Variants of a minibinder against a DUF3253 domain-containing protein

The target is a DUF3253 domain-containing protein from Hyphomicrobiales.

Target sequence: MTRSTDSILEAIRRLVAERGPGKTICPTEAAKASAKADGLEGDAWQGRIKAVRAAAVGLARAGEVAIYRKGKPVDPDDFKGVYRIGLPAEDTIDPSSRPEPQAESRDRDPDEAP

Starting binder sequence: SRRMILEKLIKLARKLKKYYTNENIEEFEDFLDRRNEKGYLSYDYMSEIDFIVYQYVEGEISEDEAIRLLKKALGL

Here is the predicted structure of the unmutated complex.
Amino acid sequence: MTRSTDSILEAIRRLVAERGPGKTICPTEAAKASAKADGLEGDAWQGRIKAVRAAAVGLARAGEVAIYRKGKPVDPDDFKGVYRIGLPAEDTIDPSSRPEPQAESRDRDPDEAP
Amino acid sequence: SRRMILEKLIKLARKLKKYYTNENIEEFEDFLDRRNEKGYLSYDYMSEIDFIVYQYVEGEISEDEAIRLLKKALGL
């Protein structure tokens, strides 16, 4: 019975991508979309709300989404309360304290890349 | 009370629809979080209310439909 986990992950990925940068989705719409994809109707989505949270956290850990509270990304490992899911904020992304120049490139000067 | 929650939710939703800013998002989410901390709203209610308000904010439903759905979610 991994179909619900797969459909939840797919719903989050699709809805976040469709919503686009600078916008977010709520967990309820991901739950509804995943239930519909599995052929379920009515209130079946309600039982998926906790699984949506776990899936969103996993996707955020993988860097595929960000979890947002109060309009700002939060730590996916340490948040509570109402949340939304969206694309990571690319305009403000600094992937580390220094740019990774690529594999085994400690000799490369990271400041010279574009 | 639940009626007071509904009245505030409508005001917050109208503000969010008129001006979608981080300040207004924060006010709305703080309201939900404080009610959850006090035991007035469960997490499932917060998620459903958030969805209803954003449907209204994004123009997917009318204000009257949003009020109807919020009443239903609050048991009014």

All structures and binding outcomes here are computational predictions, and none has been measured.

Predicted affinity after Ala13Met and Phe51Tyr is about unchanged, so the starting design remains the running best. Binder position 13, in helix 1, makes no lasting contact with either side chain. In helix 3, Tyr51 lies against the target's Cys26, Thr28, Glu29 and Lys32 just as Phe51 does, so the added hydroxyl seems to matter little.

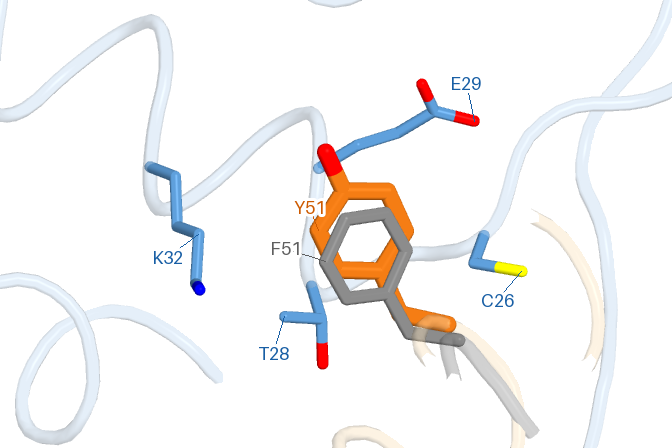
Phe51Tyr, with the old side chain in gray, the new one in orange, and target Cys26, Thr28, Glu29 and Lys32 in blue. Here and below, any dashes link polar atoms that lie close in one sampled model; some don't hold up in repeat predictions, and the text doesn't count them.

With Ser47Phe, the binder is predicted to hold the target far more firmly, and this variant becomes the running best. Ser47, in helix 3, hydrogen-bonds to target Thr28 through both side chain and backbone. Phenylalanine keeps the backbone bond and settles among the target's Pro27, Ile49, Val82 and Tyr83. Covering this largely nonpolar patch probably repays the lost hydrogen bond with plenty to spare.

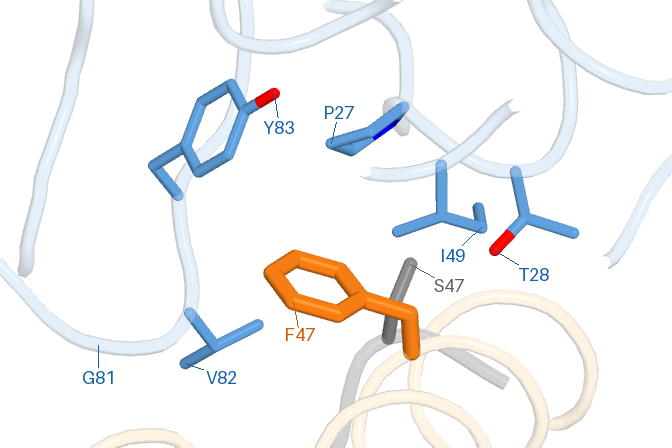
Ser47Phe with target Pro27, Thr28, Ile49, Val82 and Tyr83.

With Phe28Val and Tyr43Pro in place, the target is predicted to be engaged worse than by the running best, and both are dropped. Binder Phe28, in helix 2, only grazes target Arg84, while Tyr43, in helix 3, rests against target Ile49 and Lys50. Neither replacement keeps a steady contact. Losing the tyrosine's surface is a plausible cause, but the two mutations cannot be separated.

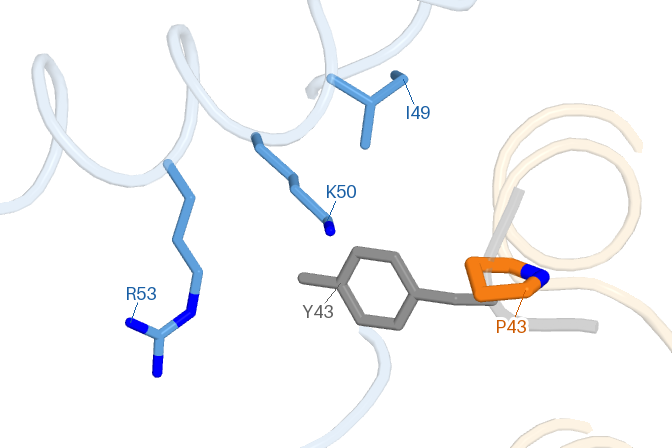
Tyr43Pro with target Ile49, Lys50 and Arg53.

Computed affinity improves after Asp44Glu, which joins the running best. Asp44, in helix 3, scarcely reaches the target's Gln46 and Ile49, whereas glutamate lies against both. The charge is the same, so the gain probably comes from the reach of the extra methylene group.

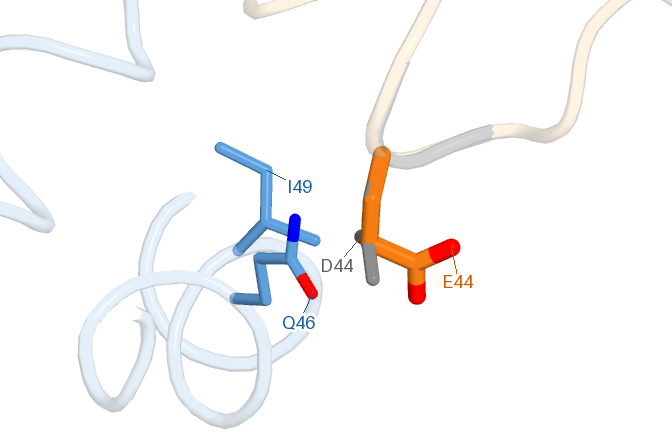
Asp44Glu with target Gln46 and Ile49, the old binder overlaid on the new pose.

With Glu44Pro, the binder is expected to hold the target about as firmly, and Glu44 stays. Proline meets the same target residues, Gln46 and Ile49. That an uncharged ring serves equally well suggests that contact matters more than charge here.

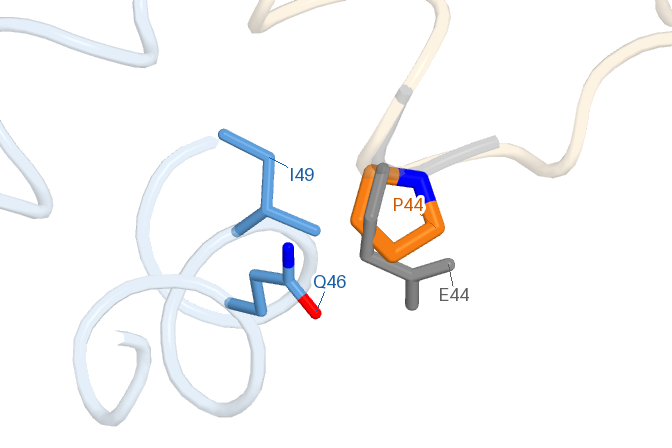
Glu44Pro with target Gln46 and Ile49.

With Phe51Ile in place, modelled engagement is worse than with the running best, which keeps Phe51. Isoleucine still meets the target's Cys26, Thr28 and Glu29 but no longer reaches Lys32, and binder Met46 comes away from target Val82. A side chain that branches close to the backbone may fit this helical site less comfortably.

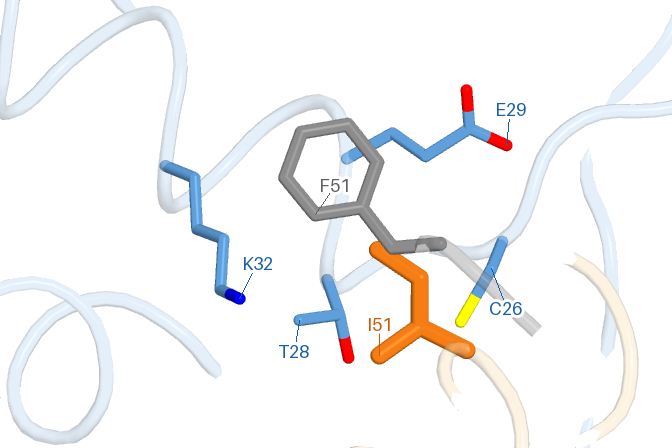
Phe51Ile with target Cys26, Thr28, Glu29 and Lys32.

Predicted affinity after Glu48Trp is essentially unchanged, and the mutation is not kept. Both side chains at this helix 3 position lean on target Trp45. The large indole ring finds no further partner, which may be why its bulk brings no benefit.

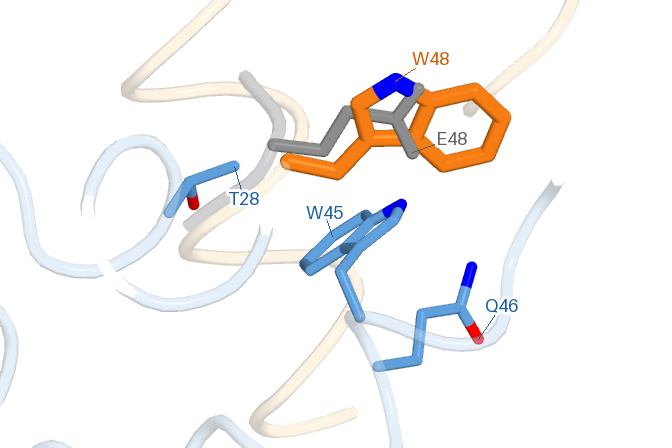
Glu48Trp with target Thr28, Trp45 and Gln46.

With Met46Tyr, the binder's predicted hold is far weaker, so Met46 stays. This helix 3 methionine rests on target Val82, and tyrosine touches Gly81 as well. Elsewhere, however, binder Asn22 parts from target Gly71, binder Glu44 parts from target Ile49, and binder Glu26 loses its salt bridge to target Lys70. The rigid ring may wedge the surfaces apart where flexible methionine lets them close.

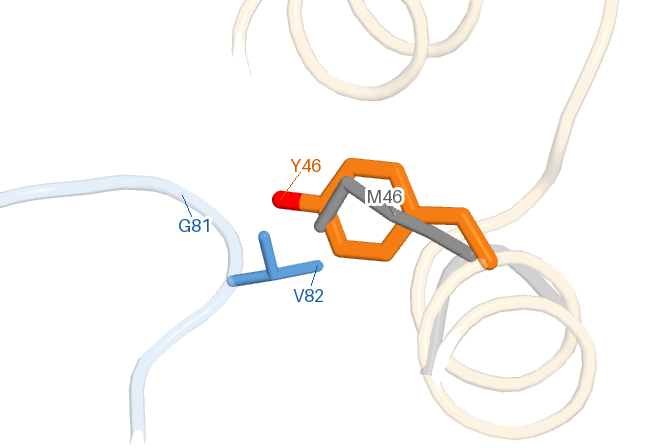
Met46Tyr with target Gly81 and Val82, the old binder overlaid on the new pose.

With Asp50Ala in place, the target is predicted to be engaged about as well as by the running best, which keeps Asp50. The aspartate, in helix 3, contacts target Val82 and forms a salt bridge with target Arg84. Alanine merely brushes Val82, but binder Glu58 now pairs with the arginine, perhaps making up for the missing acid.

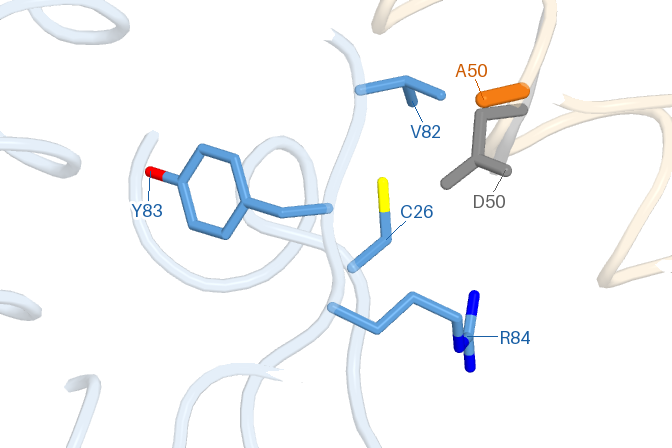
Asp50Ala with target Cys26, Val82, Tyr83 and Arg84.

Computed affinity falls after Ser1Lys and Asn22Ile, and neither is carried forward. The binder's first residue has no steady contact either way, and Ile22, in helix 2, meets target Gly71 as asparagine does. The salt bridge from binder Glu26 to target Lys70 disappears, but it also does so with Asp50Ala at no evident cost. The contacts therefore leave this result unexplained.

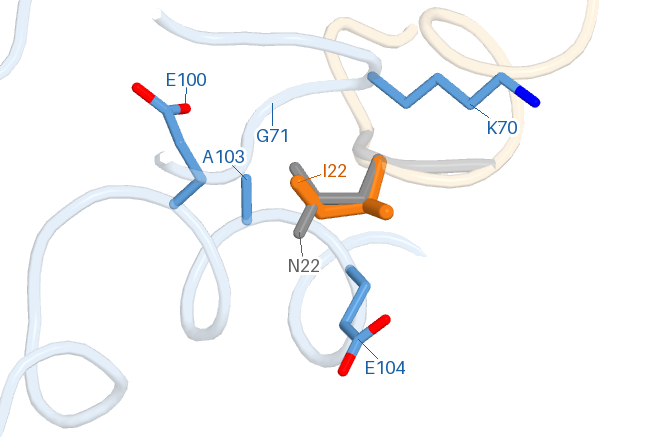
Asn22Ile with target Lys70 and Gly71, the old binder overlaid on the new pose.

With Asp30Gln and Asp33Gln, the binder is predicted to hold the target far less firmly, so both helix 2 aspartates stay. Asp30 forms a salt bridge with target Lys70. Asp33 forms one with target Arg69, while also touching the target's Gly81 and hydrogen-bonding to its Val82 backbone. The neutral glutamines make only glancing contacts. This basic target loop appears to need negative charge opposite it, although each aspartate's share is unknown.

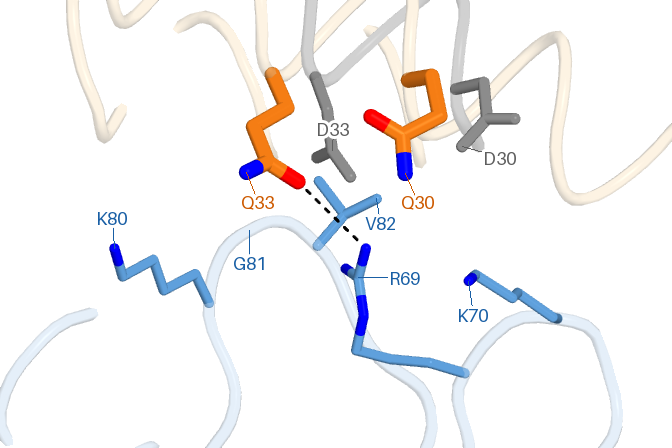
Asp30Gln and Asp33Gln with target Arg69, Lys70, Lys80, Gly81 and Val82.

With Arg35Ile in place, modelled engagement is far worse than with the running best, and Arg35 is retained. Neither side chain at this helix 2 position makes steady contact with the target. Yet nearby binder Asp33 loses its contact with target Gly81 and its hydrogen bond to target Val82. The effect seems indirect, with arginine perhaps supporting the local shape of the binder.

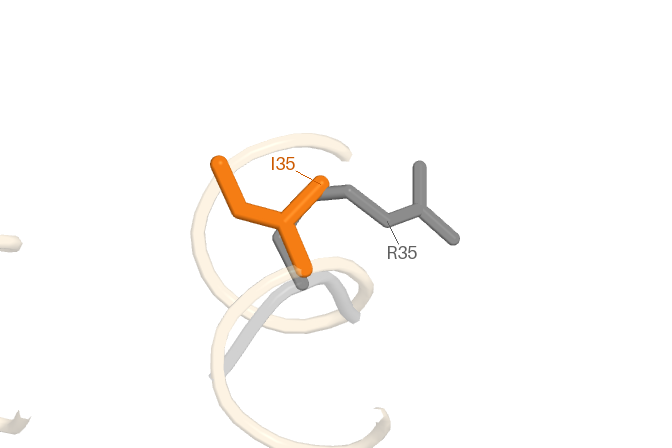
Arg35Ile, the old binder overlaid on the new pose, with no target residue near enough to draw.

Predicted affinity is reduced after Tyr54Gln and Glu58Ala, both in helix 3, and the running best stands. Tyr54 spans the target's Cys26 and Arg84, whereas glutamine meets only Arg84. Binder position 58 has no steady contact before or after in this comparison. The whole binder also shifts on the target, and the loss cannot be assigned to either mutation alone.

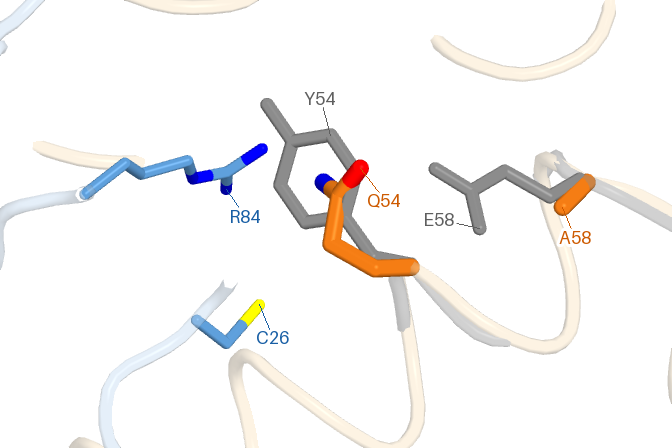
Tyr54Gln and Glu58Ala with target Cys26 and Arg84, the old binder overlaid on the new pose.

With Glu26Ser and Phe51Asp, the binder is expected to hold the target more firmly, and both enter the running best. Ser26, in helix 2, stays against target Lys70 without the salt bridge. Asp51 keeps contact with target Cys26 and Thr28, loses Lys32, and sits near the like charge of target Glu29, which is normally unfavorable. Meanwhile, binder Phe47 and Asp50 gain contact with target Cys26 as binder Tyr54 loses it. Helix 3 may seat more snugly, but neither mutation can take the credit alone.

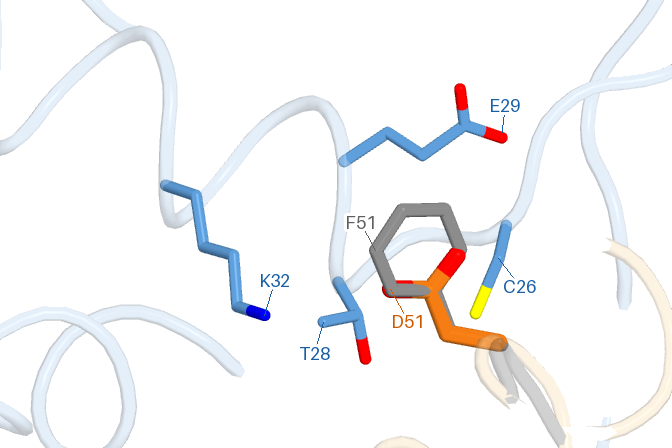
Phe51Asp with target Cys26, Thr28, Glu29 and Lys32.

With Tyr43Glu and Asp51Tyr in place, the target is predicted to be engaged worse than by the running best, so neither is kept. Glu43 still touches target Ile49 and forms a salt bridge with target Lys50, and Tyr51 restores ring contact with target Glu29 and Lys32. However, the pose shifts: binder Glu44 leaves target Ile49, and binder Phe47 and Asp50 leave target Cys26. These losses may outweigh the local gains.

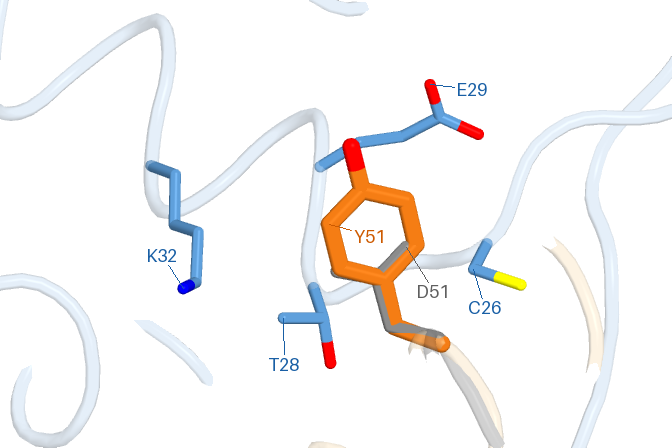
Asp51Tyr with target Cys26, Thr28, Glu29 and Lys32, the old binder overlaid on the new pose.

Computed affinity after Glu58Asp is about the same, and Glu58 stays. In the running best, this glutamate forms a salt bridge with target Arg19, which the shorter aspartate hardly reaches. That pairing appears to contribute little.

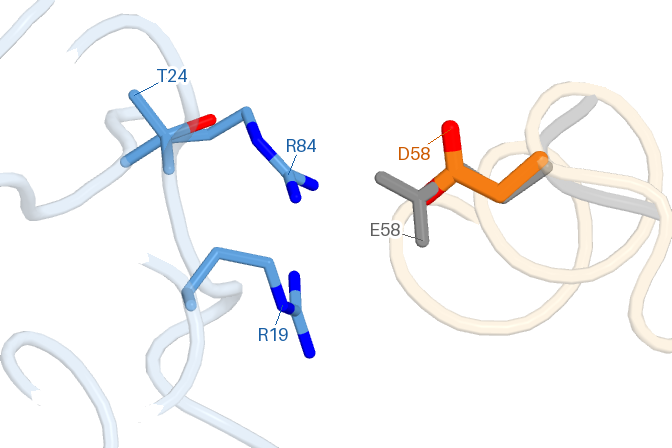
Glu58Asp with target Arg19, Thr24 and Arg84.

The best design overall carries Glu26Ser, Asp44Glu, Ser47Phe and Phe51Asp. It is predicted to bind far better than the starting design, and its interface is modelled with confidence.

Final binder sequence: SRRMILEKLIKLARKLKKYYTNENISEFEDFLDRRNEKGYLSYEYMFEIDDIVYQYVEGEISEDEAIRLLKKALGL

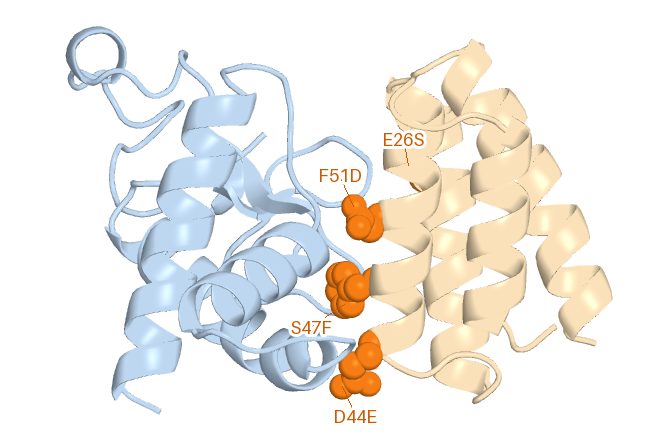
The final complex, with the target in pale blue, the binder in pale orange and the side chains that differ from the start as orange spheres.

The predictions favor a binder that combines a nonpolar anchor on helix 3 with acidic side chains on helix 2. The anchor is Phe47, set among the target's Pro27, Ile49, Val82 and Tyr83. The acids are Asp30 and Asp33, facing target Lys70 and Arg69. Around them, the binder does best with flexible Met46, with Arg35 left in place, and with a residue at 44 that reaches target Gln46 and Ile49, as glutamate and proline do. Small, polar Ser26 and Asp51 are favored as a pair. Binder Asn22, Tyr43 and Tyr54 seem worth keeping, though that evidence comes from double mutations, while positions 48, 50 and 58 tolerate the single changes tried.

The predictions argue against neutralizing both binder Asp30 and Asp33, placing tyrosine at 46, or placing isoleucine at 35 or 51. They also disfavor changes that add a local contact while loosening the fit elsewhere along the two helices.